A nanobody against a bacterial DUF3224 domain-containing protein

The starting design is a 115-residue nanobody that lies across the strands of a bacterial DUF3224 domain-containing protein, mainly using its CDR1 and CDR2 loops. Structures and binding effects here are all inferred by computation, and none has been observed.

Target: MNPIAKGHFDIQLEPQTLSGVAESTGLGRLSLNKTYHGDLQATSQGEMLSFRSSTQGSAGYVAMEKVSGTLHGRSGTFVLQHSATMTRGAPAQSIDVVPDSGTDALSGISGSLIITIADGKHFYAFDYALPEARDGAHG

Starting nanobody: EVQLVESGGGLVQTGDSLRLSCAASGSISGILAEAWFRQAPGKQRELVARVFVMDIITYADFAKVRFTISRDTAKQTVYLQMSSLRPEDTAVYYCAVYKRGKEYWGQGTQVTVSS

Structure prediction before any mutation:
Amino acid sequence: MNPIAKGHFDIQLEPQTLSGVAESTGLGRLSLNKTYHGDLQATSQGEMLSFRSSTQGSAGYVAMEKVSGTLHGRSGTFVLQHSATMTRGAPAQSIDVVPDSGTDALSGISGSLIITIADGKHFYAFDYALPEARDGAHG
Amino acid sequence: EVQLVESGGGLVQTGDSLRLSCAASGSISGILAEAWFRQAPGKQRELVARVFVMDIITYADFAKVRFTISRDTAKQTVYLQMSSLRPEDTAVYYCAVYKRGKEYWGQGTQVTVSS
Repeated sequence: MNPIAKGHFDIQLEPQTLSGVAESTGLGRLSLNKTYHGDLQATSQGEMLSFRSSTQGSAGYVAMEKVSGTLHGRSGTFVLQHSATMTRGAPAQSIDVVPDSGTDALSGISGSLIITIADGKHFYAFDYALPEARDGAHG
Repeated sequence: EVQLVESGGGLVQTGDSLRLSCAASGSISGILAEAWFRQAPGKQRELVARVFVMDIITYADFAKVRFTISRDTAKQTVYLQMSSLRPEDTAVYYCAVYKRGKEYWGQGTQVTVSS
């Protein structure tokens, strides 16, 4: 029913200095830069906070990224928020459009994105919705 | 404190495969990423691949098709599987760990790919 945009992305993560209050926590802070390919042709910039526990295969991250580009031919921006965990190797993720973050032709966008890693490549499936398109655009 | 020991380097022929290992000892809590870097004679050290928390992986462009980074959590070991090796892959390969804003490095393992 909702359209699904598919493709892959390249990502660059760079460690950043934590705020002073967080220096001794063991948290990680990363800048993120992505290039999305496929049905979503866009770039994004954002921030990630992460933690790796002493139990092997257990970790978590949260992130925000502002995506700018073209989604199935519609241009605009929107923000994705991430919350993801791994529990002794078992992943769980929630990546959602921040409410009312869409602009231009993507105004009103909502949805959820799934990342799958295969052979070192990052694939996405973005299940999104836009407000009902009305015939004869309203200006 | 983290200590890193690389192994698996050696002399191989063009087209061969080779698997590098990096064993980490010490506390893994707070490790942000594990990485492989390489340094060819007369060149600067360059990233090959990096694995972050949640198994998020990044590769340098030259490595995307032919190299695979992986992690064995039970052994606290990070691997670099290299295939279709070329003479230009000849370098010292270094394991690195990012923890608490600092980089920890192994001593490196030599990979030599002959024609």

Numbering runs sequentially along each chain and follows no antibody scheme. The binder's CDR1 meets target P15, L30 and the stretch from R52 to Q56, while CDR2 covers a largely nonpolar surface around target L13, Y61 and M86. CDR3 reaches target P15. Each mutant is made from the current lead, the best design so far, and compared with it.

The first mutant combines I31->E in CDR1 with R50->N and M54->Y in CDR2. Binder I31 rests against target R52, binder R50 hydrogen-bonds to the backbone of target L13, and binder M54 lies among target A59, Y61, A84, T85 and M86. The calculation strongly disfavors this mutant and cannot place it reliably. Asparagine may be too short for the hydrogen bond, or tyrosine too rigid for the methionine's site, but the effects cannot be separated.

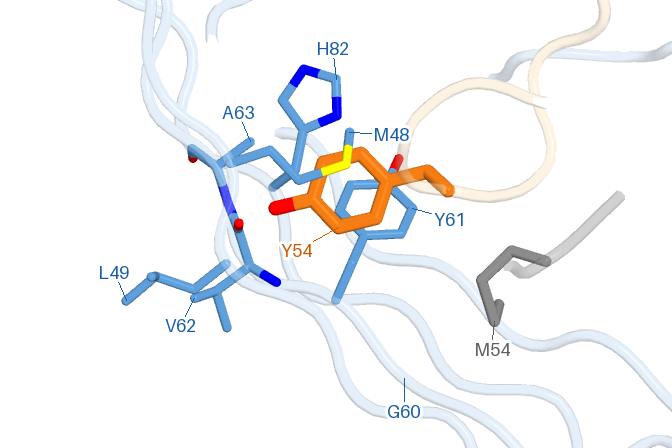
M54->Y, laid onto the earlier design's pose near target M48, G60 and Y61, with the old side chain gray, the new one orange and target residues blue. The close-ups each come from a single predicted structure, whose polar contacts are dashed; a bond that most other predictions lack is treated as absent in the text.

Next come L32->H, F52->M and V53->H. Binder L32 touches target P15, G28 and L30, binder F52 touches target L13 and L30, and binder V53 touches target S50 and A59. This combination is disfavored, and no dependable pose emerges. Polar histidines plausibly make poor substitutes in these greasy contacts, though losing the phenylalanine ring could also matter.

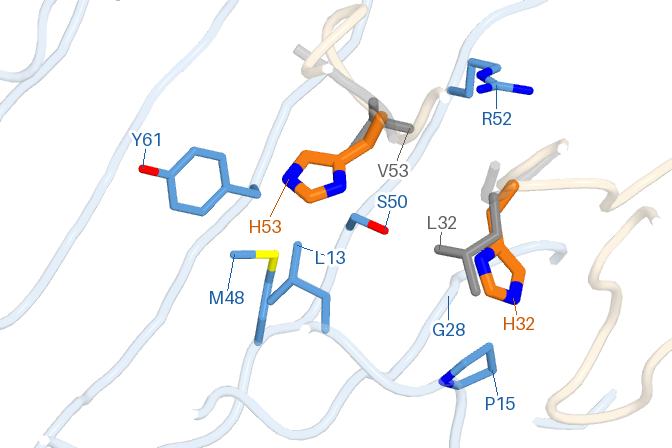
L32->H and V53->H near target P15, G28, S50 and Y61.

E34->V replaces the CDR1 glutamate that forms a salt bridge with target R52. The calculation is indifferent. Valine makes no lasting contact, while binder I56 picks up target M48. The bridge seems dispensable, perhaps because water competes for both charges. The lead keeps E34.

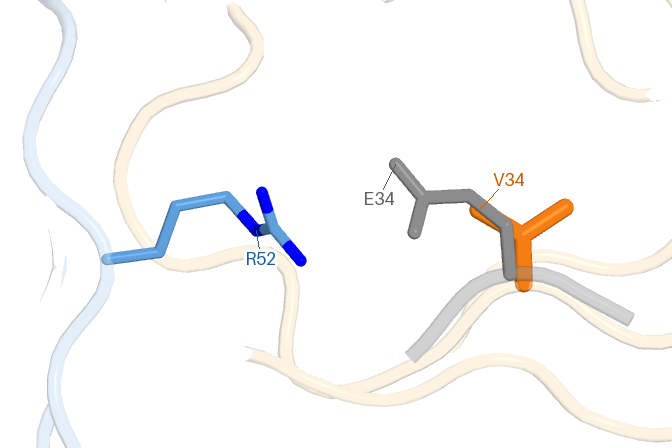
E34->V beside target R52.

S29->G removes a small CDR1 side chain that leans on target S54. It is neither favored nor disfavored. Glycine only grazes target R52, S53 and S54, suggesting that the serine contributes little.

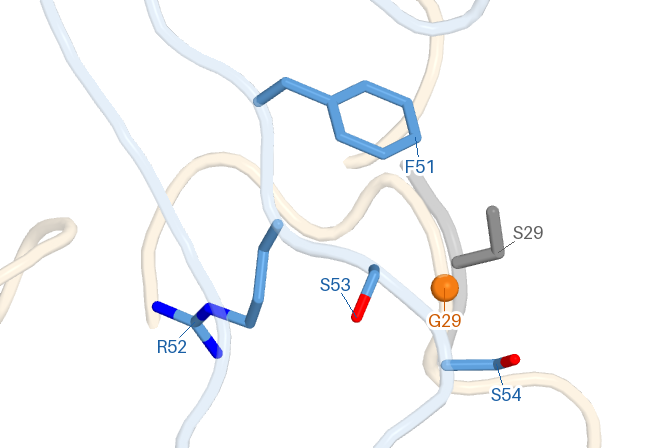
S29->G near target F51, R52, S53 and S54.

Another mutant carries S29->A, L32->D, M54->D and D55->N. Binder S29 meets target S54, binder L32 and M54 occupy the nonpolar sites around target L30 and Y61, and binder D55 skims target M86 and I117. The calculation comes down heavily against it, and the pose becomes uncertain. The aspartates are the likely cause, since burying a charge without a partner is costly, but neither is tested alone.

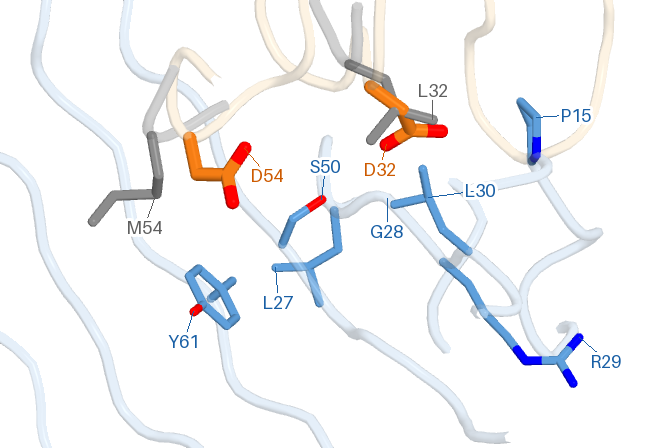
L32->D and M54->D near target P15, L30, S50 and Y61.

I28->Y puts an aromatic ring in CDR1, where isoleucine contacts target S54 and Q56. The mutant comes out level with the lead. Tyrosine only brushes target R52, so neither side chain appears to be an anchor.

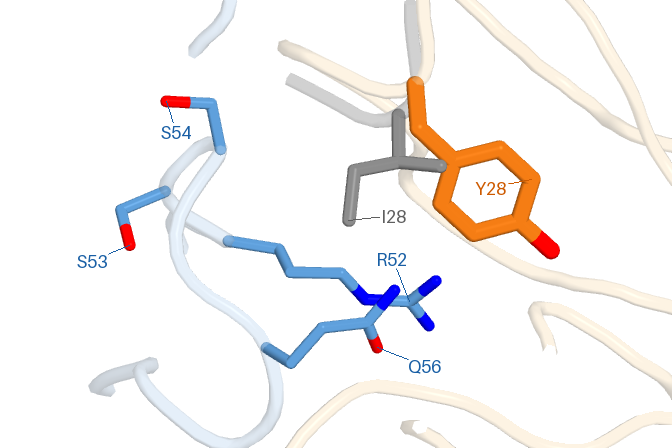
I28->Y near target R52, S53, S54 and Q56.

T58->M lengthens a CDR2 residue that sits against target I11. The calculation has no preference. Methionine meets target Q12 instead, apparently trading one modest contact for another. The starting design remains the lead.

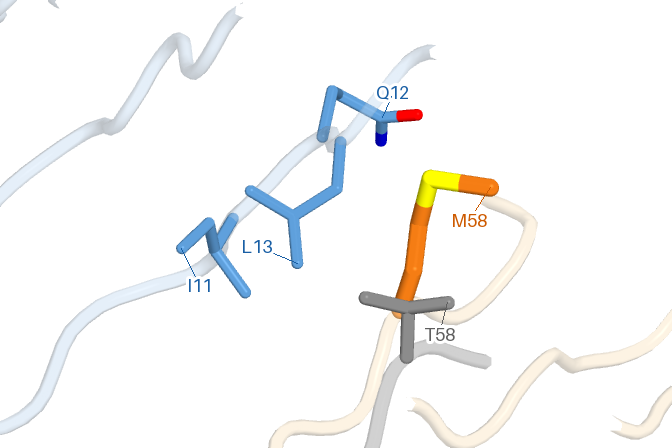
T58->M beside target I11, Q12 and L13.

I56->Y enlarges a CDR2 residue that touches target Y61. This replacement is favored by the calculation and enters the current lead. The tyrosine reaches target F9, M48, I115 and I117, and both contacts and hydrogen-bonds to target Y61. Nearby, binder I57 meets target G120, and binder T58 gains hydrogen bonds to the backbone of target I11 and L13. The ring probably fills a hydrophobic pocket that isoleucine leaves partly empty, with its hydroxyl suited to the polar tip of target Y61.

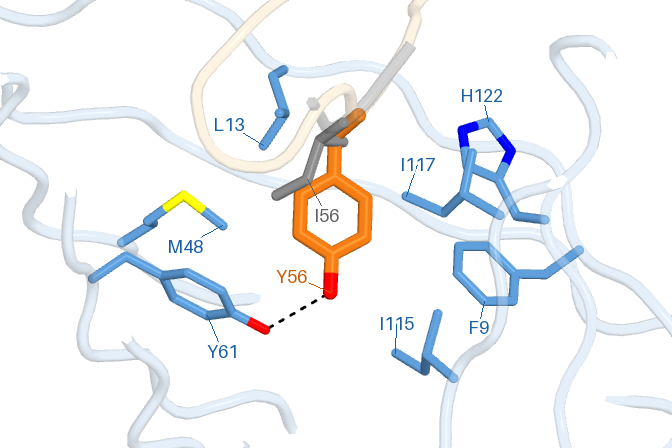
I56->Y among target F9, M48, Y61, I115 and I117.

I28->M and S29->Y in CDR1 come together with Y98->R in CDR3. In the current lead, binder I28 and S29 no longer hold steady contacts, and binder Y98 rests on target P15. The calculation favors the trio, and all three are carried forward. Binder M28 lies along target R52, binder Y29 spreads over target F51, S53 and S54, and binder R98 still meets target P15. Binder G30 regains a backbone hydrogen bond with target R52, and binder Y56 adds target I11. Larger side chains may seat CDR1 better, although no single replacement can take the credit.

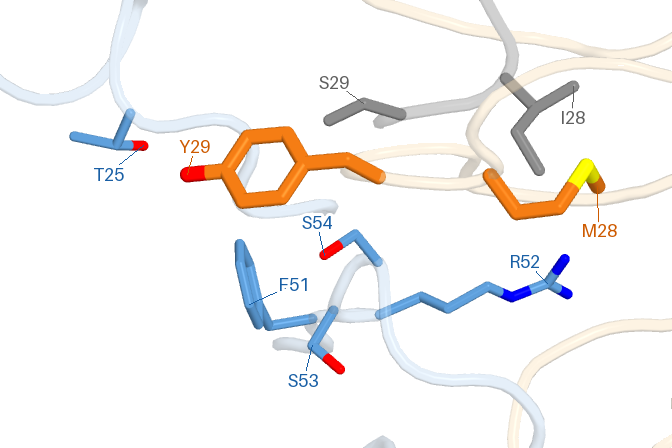
S29->Y and I28->M near target F51, R52, S53 and S54.

The next mutant introduces L32->F, E34->Y, F52->W and I57->F. Binder L32 and F52 share target L30, and binder E34 pairs with target R52. Binder I57 touches target G120 and makes a backbone hydrogen bond to target H122. The set is strongly disfavored, with no trustworthy pose. Crowding is a reasonable guess, as neighboring side chains grow over a surface that is already covered.

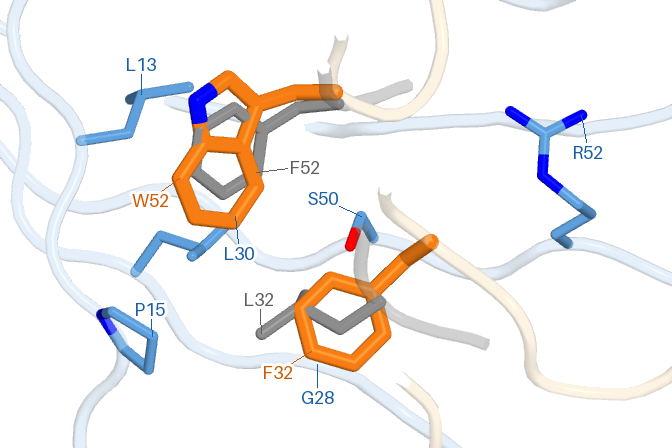
L32->F and F52->W near target L13, P15, L30 and R52.

K99->Y changes a CDR3 lysine with no regular target contact. The calculation treats the two alike. Tyrosine finds no partner either, which presumably explains the tie, and the lead keeps its lysine.

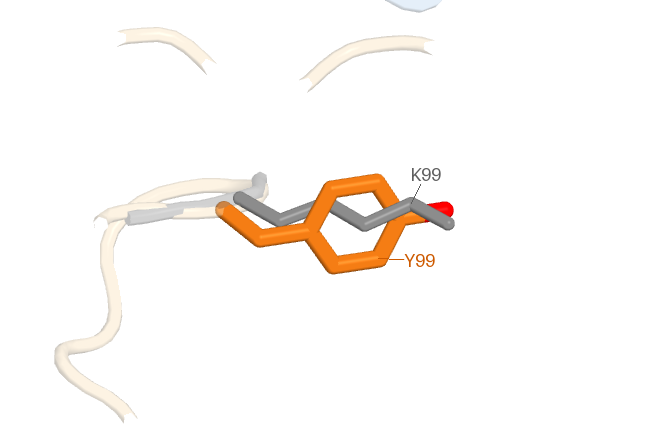
K99->Y, with no target residue close enough to be drawn.

Y59->F removes the hydroxyl from a CDR2 residue whose backbone now hydrogen-bonds to target Q12. This makes no appreciable difference to the prediction. The bond persists, as expected for one made by the main chain.

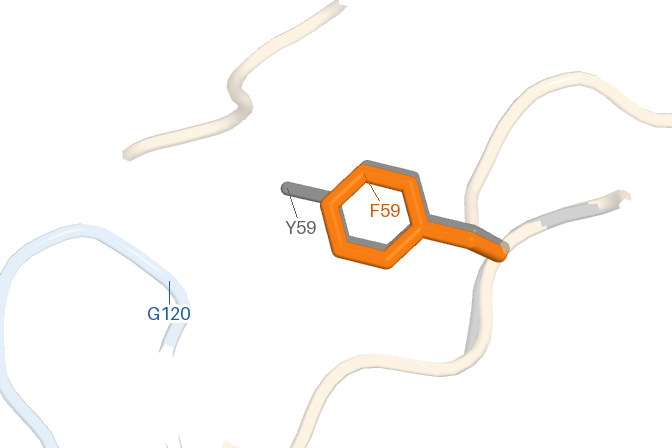
Y59->F near target G120.

M28->T is combined with two reversions, Y29->S and Y56->I. Binder M28 and Y29 cover target F51 through S54, while binder Y56 fills the pocket by target Y61. The result is heavily disfavored by the calculation. Binder T28 hydrogen-bonds to the backbone of target S53, but binder S29 makes only glancing contact, binder I56 retains just target I11 and L13, and binder T58 loses its hydrogen bonds. Emptying the pocket probably explains part of the drop, given the earlier result for I56->Y alone.

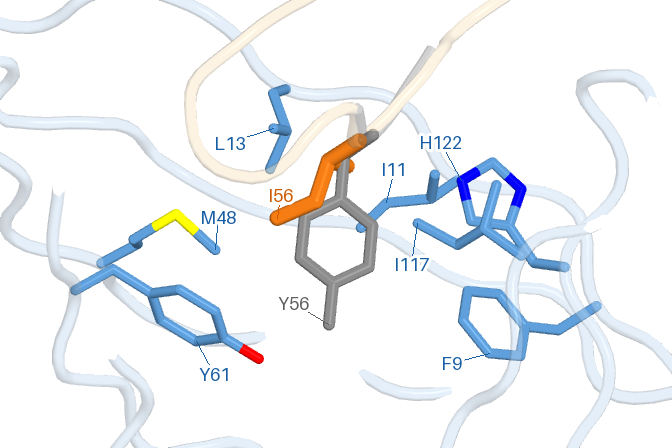
Y56->I among target F9, I11, L13, M48 and Y61.

Y59->H offers a smaller, more polar ring at the position whose backbone bonds to target Q12. Neither version is favored over the other. Histidine makes only faint contact with target Q12, so even that bond seems to matter little. The lead retains Y59.

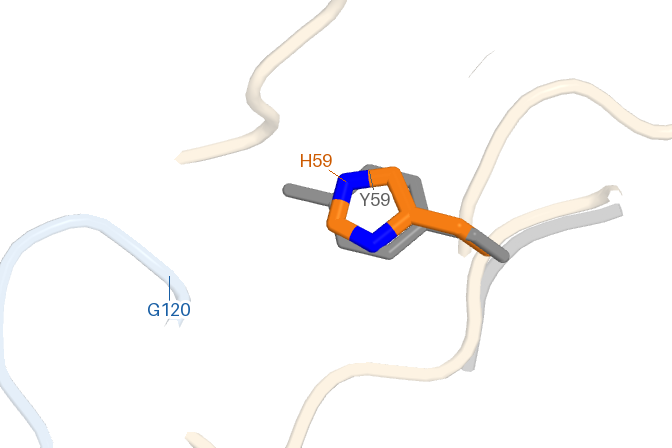
Y59->H near target G120.

S27->H, F52->L and V53->T follow. Binder S27 grazes target S54, binder F52 covers target L13 and L30, and binder V53 now touches target S50 and Y61. The calculation disfavors them by a wide margin, and the pose shifts. Binder H27 has no steady partner, binder L52 keeps the phenylalanine's partners and adds a backbone hydrogen bond to target R52, and binder T53 loses target Y61. Binder R50 gains a salt bridge with target E14, but binder M28 and Y29 slip off target R52, S53 and S54. A smaller, more polar center in CDR2 may seat the whole nanobody differently, at a cost the new bonds do not repay.

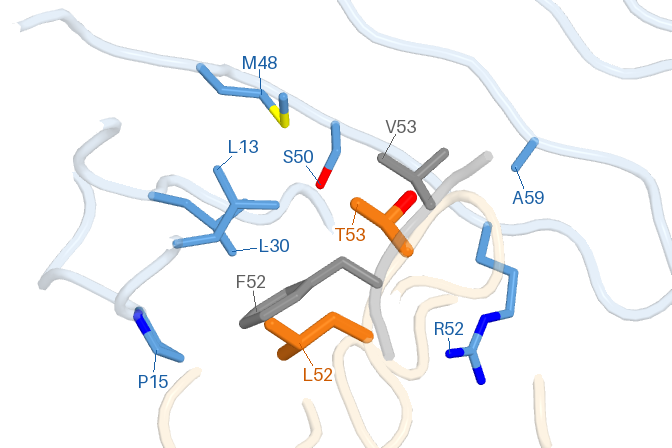
V53->T and F52->L near target L13, L30, S50 and A59.

T58->F replaces the threonine that now touches target Q12 and hydrogen-bonds to the backbone of target I11 and L13. It is disfavored by the calculation. Phenylalanine keeps the Q12 contact but loses the bonds, although binder Y29 gains one to the backbone of target T25. Threonine's hydroxyl probably suits this strand edge. Methionine also lacks a hydroxyl and was tolerated, but in a lead that had not yet formed these bonds.

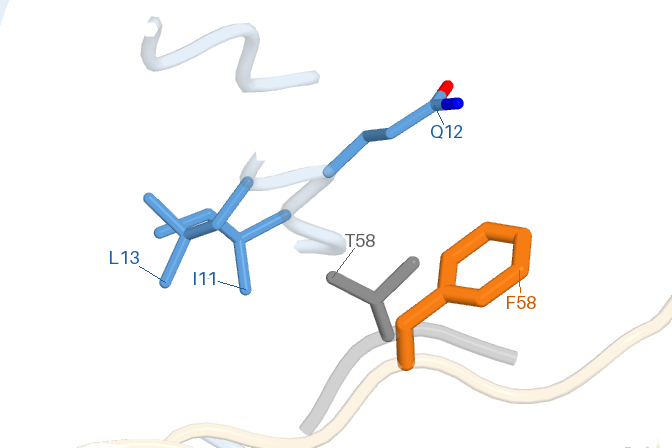
T58->F beside target I11, Q12 and L13.

D55->N neutralizes a CDR2 aspartate that rests against target I117. The calculation leans neither way. Asparagine keeps the contact, suggesting that the charge is unimportant, and the lead is unchanged.

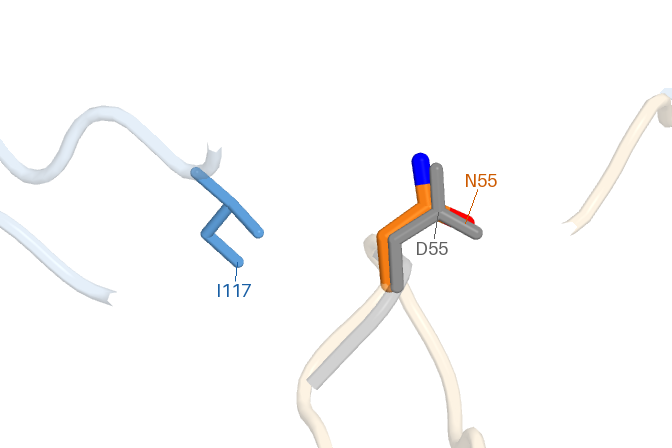
D55->N beside target I117.

A further mutant joins A33->F, D55->G, I57->M and K99->Y. Binder A33 and K99 have no steady contacts, binder D55 touches target I117, and binder I57 meets target G120 and bonds through its backbone to target H122. The calculation favors this combination, which becomes the lead. Binder M57 keeps that bond and extends along target G120, K121 and H122. Binder F33 and G55 only skim target P15 and I117, respectively, and binder Y99 stays clear. Binder R50 bonds to target E14 and the L13 backbone, and binder M54 reaches target P91, while binder Y56 gives up target F9, I11 and L13. Methionine's reach and glycine's flexibility may help CDR2 settle, but only K99->Y was tested alone, and it was neutral.

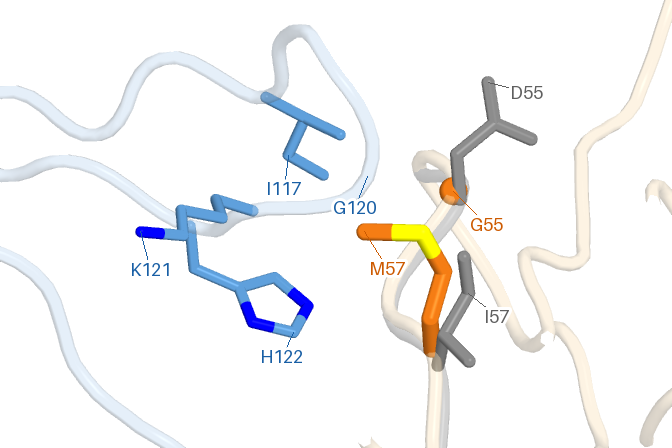
I57->M and D55->G near target I117, G120, K121 and H122.

This is the best design overall, strongly favored over the start and with a confidently predicted interface. It carries I28->M, S29->Y, A33->F, D55->G, I56->Y, I57->M, Y98->R and K99->Y.

Final nanobody: EVQLVESGGGLVQTGDSLRLSCAASGSMYGILFEAWFRQAPGKQRELVARVFVMGYMTYADFAKVRFTISRDTAKQTVYLQMSSLRPEDTAVYYCAVRYRGKEYWGQGTQVTVSS

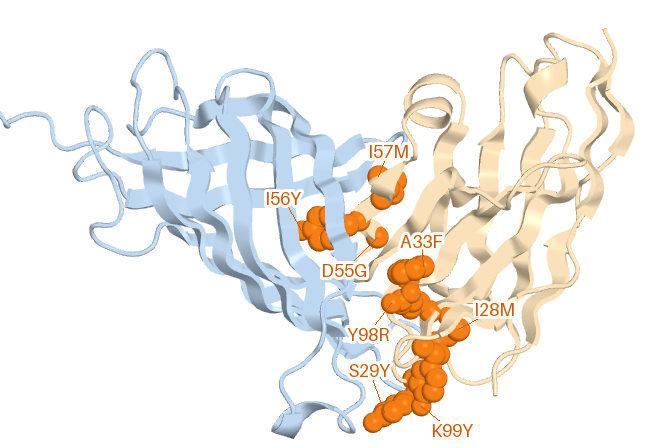
The whole final complex, with the target pale blue, the binder pale orange and side chains that differ from the start as orange spheres.

Against this target, the predictions favor an interface centered on CDR2. The clearest preference is tyrosine at binder position 56, filling the pocket of target M48, Y61, I115 and I117 and hydrogen-bonding to Y61. Around it they favor keeping the nonpolar binder residues L32 and F52 over target L30, and V53 and M54 beside target Y61. Binder position 58 does better with a small threonine than with phenylalanine, though its hydrogen bonds are no longer seen in the final model.

With support only from combined replacements, the predictions also favor binder M28 and Y29 along target F51 through S54, binder M57 along target G120 through H122, and binder R50 reaching target L13 and E14. Binder positions 34, 55, 59 and 99 tolerate the single replacements tried. The combinations to avoid, by these calculations, put charged or polar groups into the nonpolar center, swell or shrink its side chains, or give up the pocket tyrosine.